The target is a bacterial DNA-binding transcriptional regulator of the ArsR family. Its binding site is mostly helical, with neighboring loops and strands, and the binder is a 90-residue minibinder.

Target sequence: MTPSLSAPTEVGGLHRCAEQGPEESRPAEARDRLLRAEEASRLADLFRLLGDPTRAQLLYALLESGELCVCDLASVVEVTDTAVSHALRLLRTAGIVTSRRSGRMIYYRLADAHVRMLLDLSREHLRHELPRHEHFTAYPVEGA

Starting binder sequence: GYELTEEDVKKFKKENKKELEGIDDKLVDDGLELIKAVVKEEKNAEAAFKEVIEVFKEYLGLEDVEEDKELYKALKIFRKLIDDYYAKRQ

Backbone model:
């Protein structure tokens, strides 16, 4: 049973989702443009991979420096070489970084321009989301 | 998620102190830190141990971990920690 008119705010289009009428095209258009399940899963996996502080630090070190070996990356982020190697292997398998071997060294870089753009945009977004003053500990008030 | 903590690592080192004698401390520490990272990402003990092996092979330029006798000995000990970790998650 669709709550015909007893929905939460009690009035308005979204609260009458089961009704049919002139506004039916909005849900249908959204459905037609819905990210396919397979793409949604791949996108979620990408963000899950990027959702690690150590891997984020490695990626930004590469963004800043272009190309670094495992030893340099380990020094910069202050973790062991083997932990860095593991993180980079995960990123390489996902196509986020590429590597080249030179002698006994393995050098890593970001895979392409859209990875660089994603990292730049993400950092820019964080600067807009992090308040620079006193509201760190308070609840955000409505309308902010 | 169950995390492998520093207390878990210290307990493991204490319980396996005799077997770890003769293995370079840096190798042991590097391996334990690697295991902590790997178990966060891998679904089971087999996958986790395989990744530990592959990381060491790539980092040290080995075709087979048996080429480094000290590493091979350490890996047998590391397998115990990995197996114990995943057994507790079931």
């Amino acid at each position: 049973m669709t709550p015909s008119l007893s929905a939460p705010t009690e009035v308005g289009g979204l609260h009458r989702c089961a009704e049919q009428g002139p506004e039916e095209s909005r849900p249908a258009e959204a459905r037609d443009r819905l990210l396919r399940a397979e793409e949604a899963s791949r996108l979620a996996d990408l963000f899950r991979l990027l959702g690690d502080p150590t891997r984020a630090q490695l990626l930004y070190a590469l963004l800043e420096s272009g190309e670094l070996c495992v030893c340099d990356l380990a020094s910069v982020v202050e973790v062991t070489d083997t932990a860095v190697s593991h993180a980079l292997r995960l990123l390489r398998t996902a196509g986020i970084v590429t590597s080249r071997r030179s002698g006994r060294m393995i050098y890593y870089r970001l895979a392409d321009a859209h990875v660089r753009m994603l990292l730049d945009l993400s950092r820019e977004h964080l600067r807009h989301e992090l308040p620079r003053h006193e509201h760190f500990t308070a609840y955000p008030v409505e309308g902010a | 998620g169950y995390e492998l903590t520093e207390e878990d690592v210290k307990k493991f080192k204490k319980e396996n102190k005799k077997e770890l004698e003769g293995i370079d401390d840096k190798l042991v520490d590097d391996g334990l830190e690697l295991i902590k990272a790997v178990v966060k990402e891998e679904k089971n003990a087999e996958a986790a141990f395989k990744e530990v092996i592959e990381v060491f092979k790539e980092y040290l330029g080995l075709e087979d971990v048996e080429e480094d006798k000290e590493l091979y000995k350490a890996l047998k000990i590391f397998r115990k920690l990995i197996d114990d970790y995943y057994a507790k998650r079931q």

The site centers on target T82, H86 and R89, with R55 and L90 toward one side and V70, D81, R92 and I106 nearby. The binder meets it with its second and third helices. Every structure here is a model, so read each effect on binding as computed rather than measured.

## Trial 1: E41→D

E41→D, in binder helix 2, is predicted to improve binding. The glutamate forms a salt bridge with target R55 and rests against L90, but lies near the like charge of target D52. Aspartate, one carbon shorter, keeps the R55 and L90 contacts, escapes that close approach and adds a hydrogen bond to target H86. The same charge seems better placed, and the edit is kept.

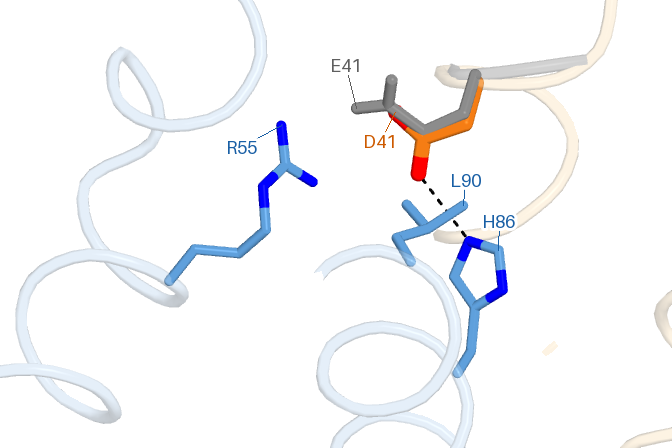
Binder E41→D beside target R55, H86 and L90, with the old side chain gray, the new one orange and target residues blue. Here and below, any dashes link polar atoms that lie close in one sampled model; some don't hold up in repeat predictions, and the text doesn't count them.

## Trial 2: E42→I

With E42→I, in a binder loop, the design ranks higher. Both side chains only graze target H86, so the contacts do not explain the gain. I42 joins D41 in the best design so far.

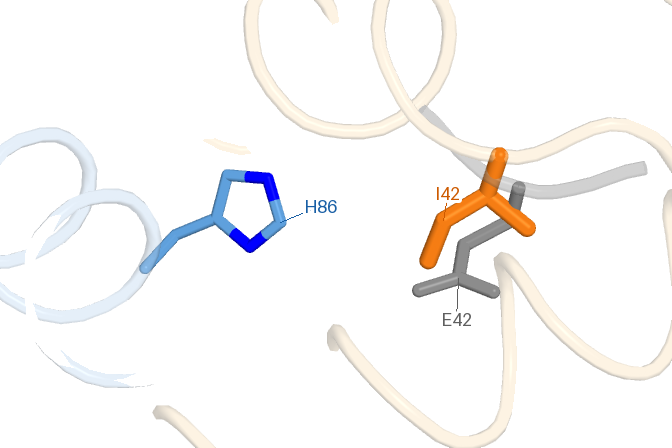
Binder E42→I near target H86.

## Trial 3: L34→F, V38→L, F56→M

Together, L34→F, V38→L and F56→M are far inferior by the score. The original side chains, from both binder helices, cover target T82 and H86. The variant has no reliable docking position. Extra bulk may crowd this patch, but no single edit can be blamed, and all are dropped.

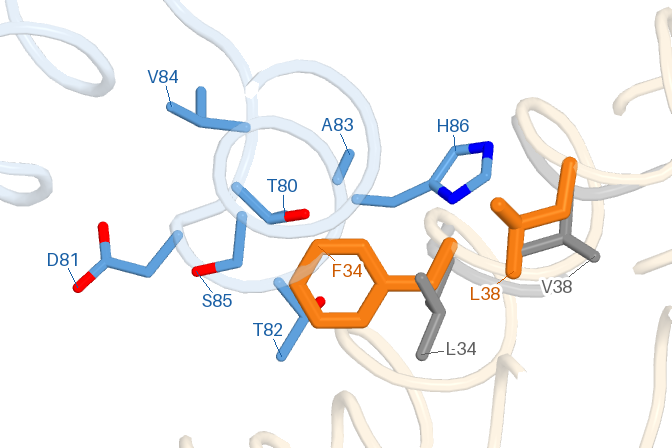
Binder L34→F and V38→L, overlaid on the earlier pose, with target T82, A83 and H86 among the residues drawn.

## Trial 4: D41→E

Predicted binding is weaker after the reversal D41→E. Glutamate still reaches target R55 and L90 but loses the hydrogen bond to H86. That bond now tracks the outcome in both directions, suggesting that it contributes to aspartate's advantage. D41 stays.

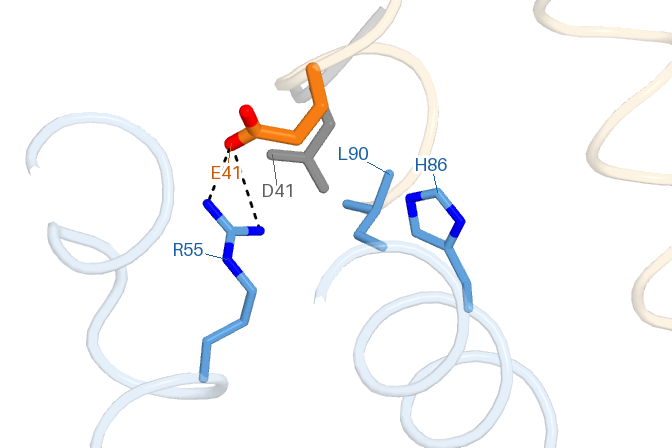
Binder D41→E with target R55, H86 and L90.

## Trial 5: E33→N, A37→L, E58→D

The combination of E33→N, A37→L and E58→D ranks much lower. Binder N33 hydrogen-bonds to target T80, and L37 leans on target A83. Binder D58 keeps salt bridges to target R89 and R92 and adds R101, but stops lying against R89. New contacts do not guarantee a better prediction, and the set is discarded.

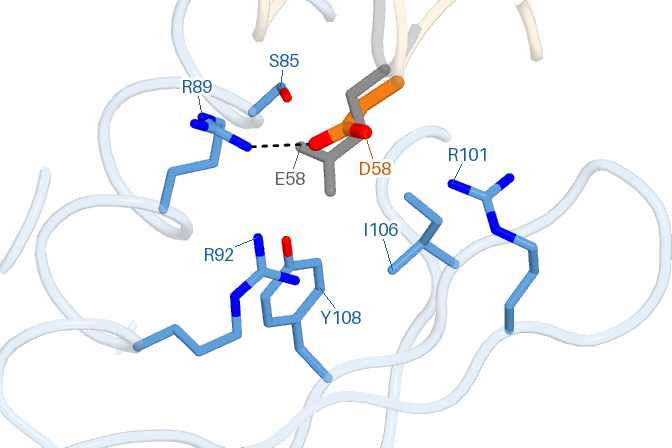
Binder E58→D near target R89, R92, R101 and I106.

## Trial 6: E58→D

Alone, E58→D in binder helix 3 is computed to be unfavorable. The salt bridges to target R89 and R92 survive, while the close fit against R89 and I106 disappears. Glutamate's extra carbon probably supplies useful nonpolar contact, so E58 remains. The loss is smaller than in trial 5, suggesting that the other edits cost something there.

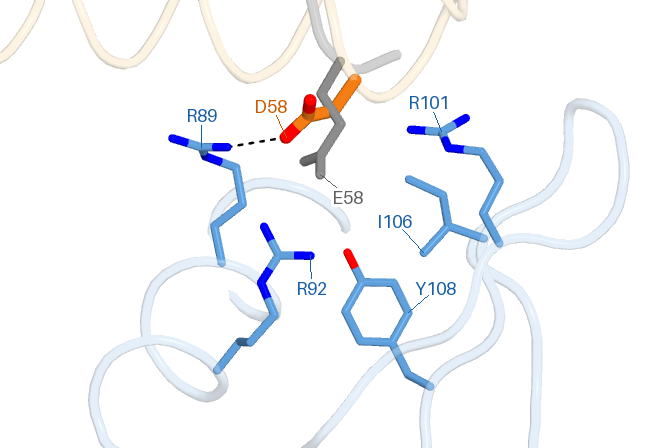
Binder E58→D with target R89, R92, R101, I106 and Y108.

## Trial 7: D30→N

D30→N, in binder helix 2, leaves predicted binding about the same. The neutral amide retains a backbone hydrogen bond with target T82 and adds further hydrogen bonding and close contact there. A negative charge seems dispensable at this position, but without a gain D30 is retained.

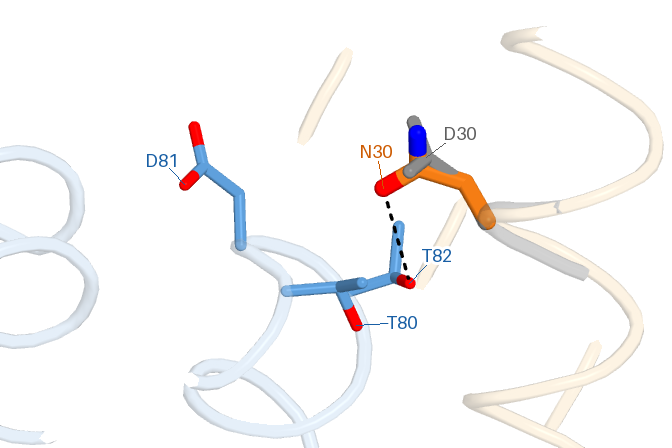
Binder D30→N beside target T80, D81 and T82.

## Trial 8: D41→A, E51→A, Y59→P

D41→A, E51→A and Y59→P are predicted to impair binding severely. The alanines remove acids that engage target R55, H86 and R89. Proline replaces a ring lying against target D81 and T82, and may also distort binder helix 3. The complex cannot be modeled with confidence, the causes cannot be separated, and nothing is kept.

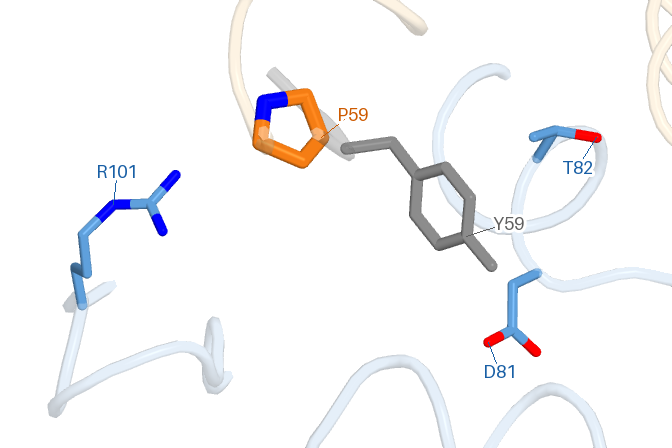
Binder Y59→P, superimposed on the earlier pose, near target D81, T82 and R101.

## Trial 9: D30→N, E51→G, F56→M

The variant carrying D30→N, E51→G and F56→M ranks far lower. Binder G51 gives up the contacts with target H86 and R89, and M56 only brushes T82. Binder E58 also loses its fit against R89 and its salt bridge to R92. Since D30→N alone was neutral, the other edits are the likelier causes. All are set aside.

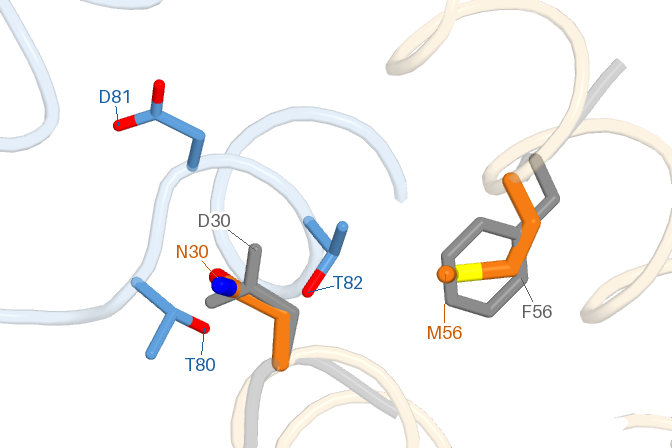
Binder D30→N and F56→M by target T80, D81 and T82.

## Trial 10: E33→R, E54→K, F56→R

Predicted binding is much weaker with E33→R, E54→K and F56→R. The old residues touch target T80, skim R89 and cover T82, respectively. Positive charges plausibly suit this arginine-rich site poorly, though no dependable binding arrangement emerges to confirm it. The best design so far is unchanged.

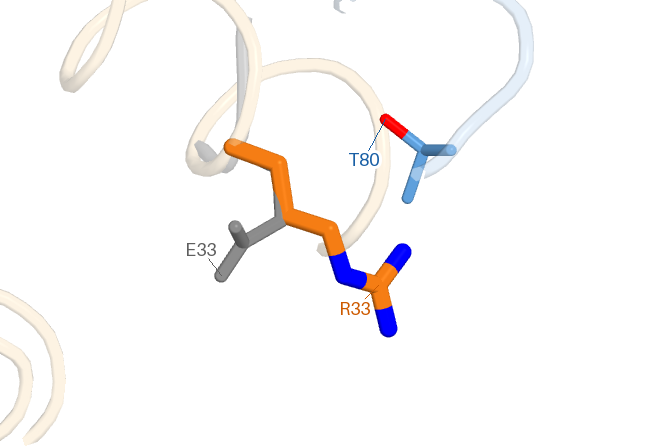
Binder E33→R, placed on the earlier pose, next to target T80.

## Trial 11: E33→Q, E54→D, F56→Y

As a group, E33→Q, E54→D and F56→Y are superior by the score. Binder Q33 still rests against target T80, and Y56 keeps an aromatic ring on T82. Binder D54 turns a glancing contact with target R89 into a salt bridge. Elsewhere, binder D30 loses its backbone hydrogen bond with T82, and L34 leaves H86. The salt bridge is a plausible benefit, but no edit is isolated. All three are carried forward.

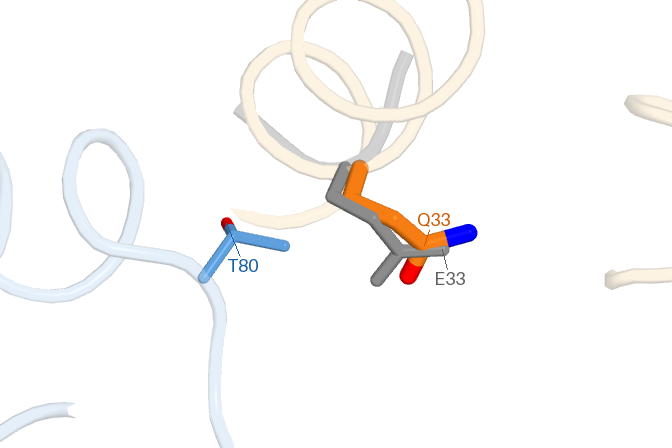
Binder E33→Q beside target T80.

## Trial 12: E51→D

E51→D, in binder helix 3, is computed to be strongly unfavorable. Aspartate preserves the hydrogen bond to target H86 and the salt bridge to R89, but no longer nestles against H86. Binder E58 also loses its snug contact with R89. Length appears to matter alongside charge, and E51 stays.

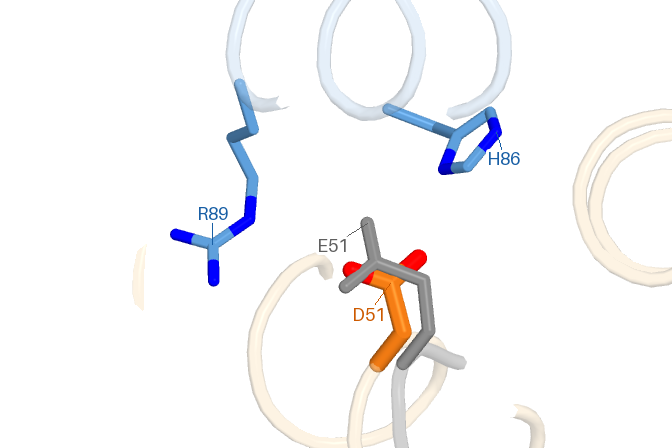
Binder E51→D with target H86 and R89.

## Trial 13: E51→G

The design ranks far lower with E51→G. Glycine makes no lasting contact with the target, and binder E58 again loosens against R89. New contacts from binder L34 to target H86 and binder V55 to target S85 do not compensate. This edit alone could account for a loss like that in trial 9, and it is rejected.

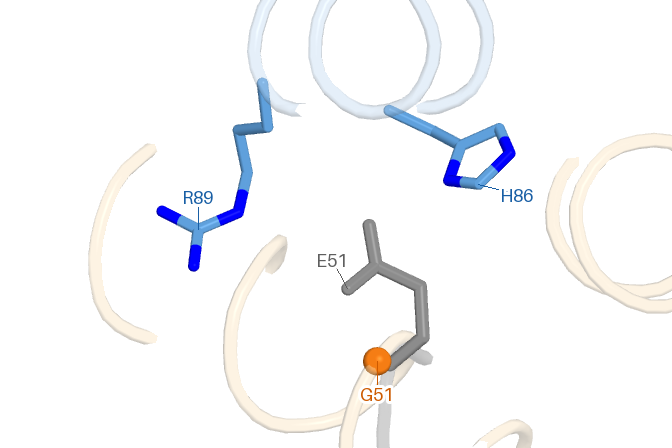
Binder E51→G near target H86 and R89.

## Trial 14: D41→P, E51→R, Y59→E

Combining D41→P, E51→R and Y59→E makes predicted binding far weaker. Proline removes the acid facing target R55, and arginine puts a like charge near target R89. Glutamate replaces a tyrosine that contacts target V70 and T82 and hydrogen-bonds to D81, itself an acid. Any of these could hurt, but the variant's placement is too uncertain to tell. None is adopted.

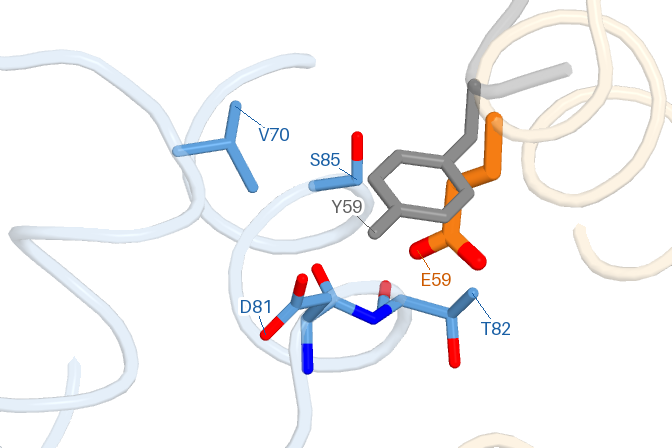
Binder Y59→E, overlaid on the earlier pose, with target V70, D81, T82 and S85.

## Trial 15: E58→G

E58→G is inferior by the score. The glutamate lies against target R89 and I106, pairs with R89 and R92, and here has a backbone hydrogen bond with R101. Glycine maintains none of these. The penalty is plain but smaller than for glycine at binder position 51, suggesting that this position is less central. E58 is retained.

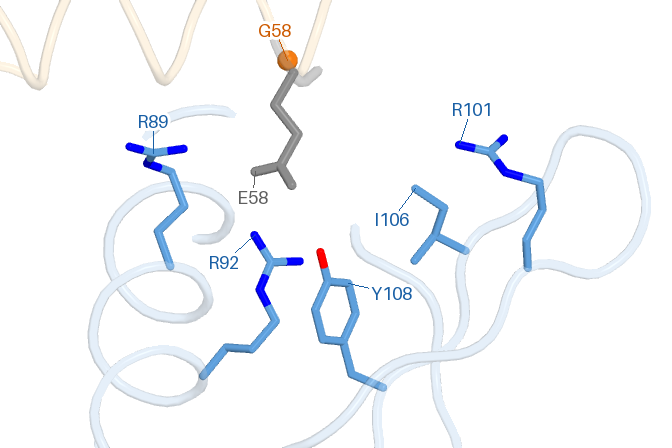
Binder E58→G facing target R89, R92, R101, I106 and Y108.

## Trial 16: E58→D

Repeated on the updated design, E58→D is again predicted to impair binding. The salt bridges to target R89 and R92 persist, but the nonpolar contacts and the R101 hydrogen bond go. Aspartate and glycine both fall short, implying that charge alone cannot replace glutamate's reach. The edit is dropped.

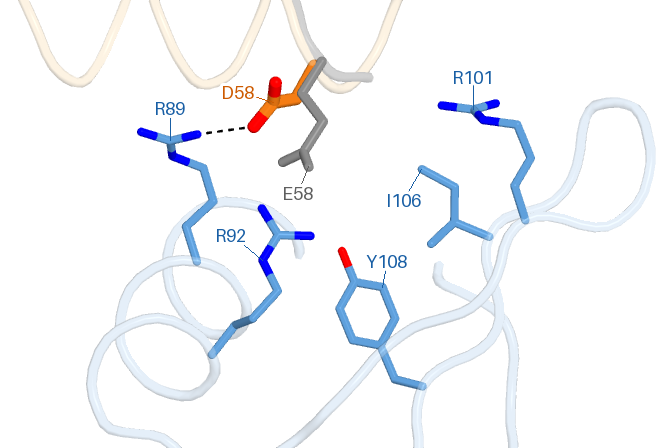
Binder E58→D among target R89, R92, R101, I106 and Y108.

## Trial 17: L34→F

L34→F, in binder helix 2, ranks much lower. The ring touches target H86 as well as T82, and binder D30 gains contact with T80. However, binder Q33 parts from T80, and Y59 from T82. The larger residue may displace its neighbors, which could also contribute to the result of trial 3. L34 stays.

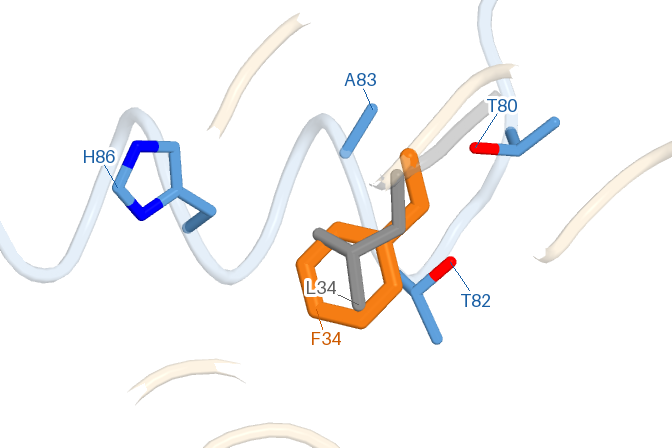
Binder L34→F with target T80, T82, A83 and H86.

## Trial 18: L34→F, V55→L, E58→R

L34→F, V55→L and E58→R together are computed to be highly unfavorable. Leucine enlarges a valine that sits against target T82, H86 and R89, while arginine reverses the charge facing R89 and R92. The modeling yields no trustworthy complex. L34→F is already costly alone, so the other edits cannot be judged separately, and all are discarded.

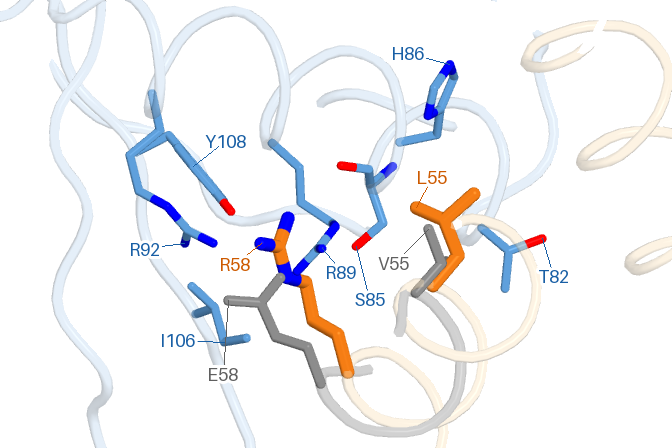
Binder E58→R and V55→L, set on the earlier pose, near target T82, H86, R89 and R92.

## What this target wants from a binder

The best design overall comes from trial 11 and carries E33→Q, E41→D, E42→I, E54→D and F56→Y. It ranks far higher than the start, and its interface is confidently modeled, including a salt bridge from binder K40 to target D52.

Final binder sequence: GYELTEEDVKKFKKENKKELEGIDDKLVDDGLQLIKAVVKDIKNAEAAFKEVIDVYKEYLGLEDVEEDKELYKALKIFRKLIDDYYAKRQ

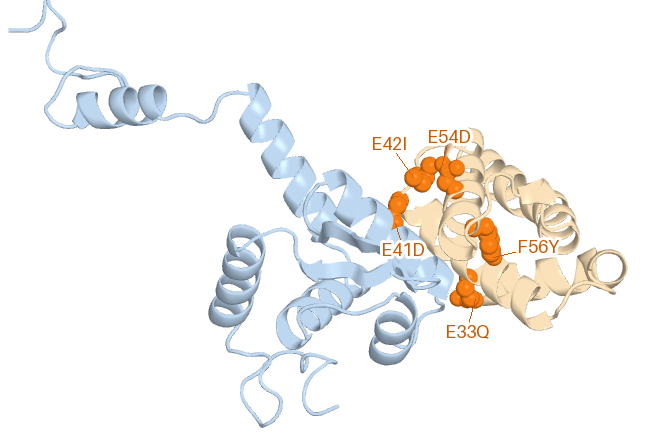
The final complex, with the target pale blue, the binder pale orange and side chains that differ from the start as orange spheres.

The predictions favor acids of the right length facing the target's arginines. Binder position 41 prefers aspartate, which links target R55 and H86. Positions 51 and 58 prefer glutamate, apparently combining salt bridges with close contact against target H86 and I106, respectively. Position 51 is the more sensitive of the two.

Around target T82 and H86, the favored design uses aliphatic L34, V38 and V55, flanked by aromatic Y56 and Y59. Of these, only L34 is tested alone. Binder Q33, D54 and Y56 are supported as a group, I42 helps for unclear reasons, and position 30 accepts aspartate or asparagine.

The predictions argue against shortening E51 or E58, lengthening D41, or placing phenylalanine at position 34. Added positive charges and helix prolines also look risky, although that evidence comes only from combined edits.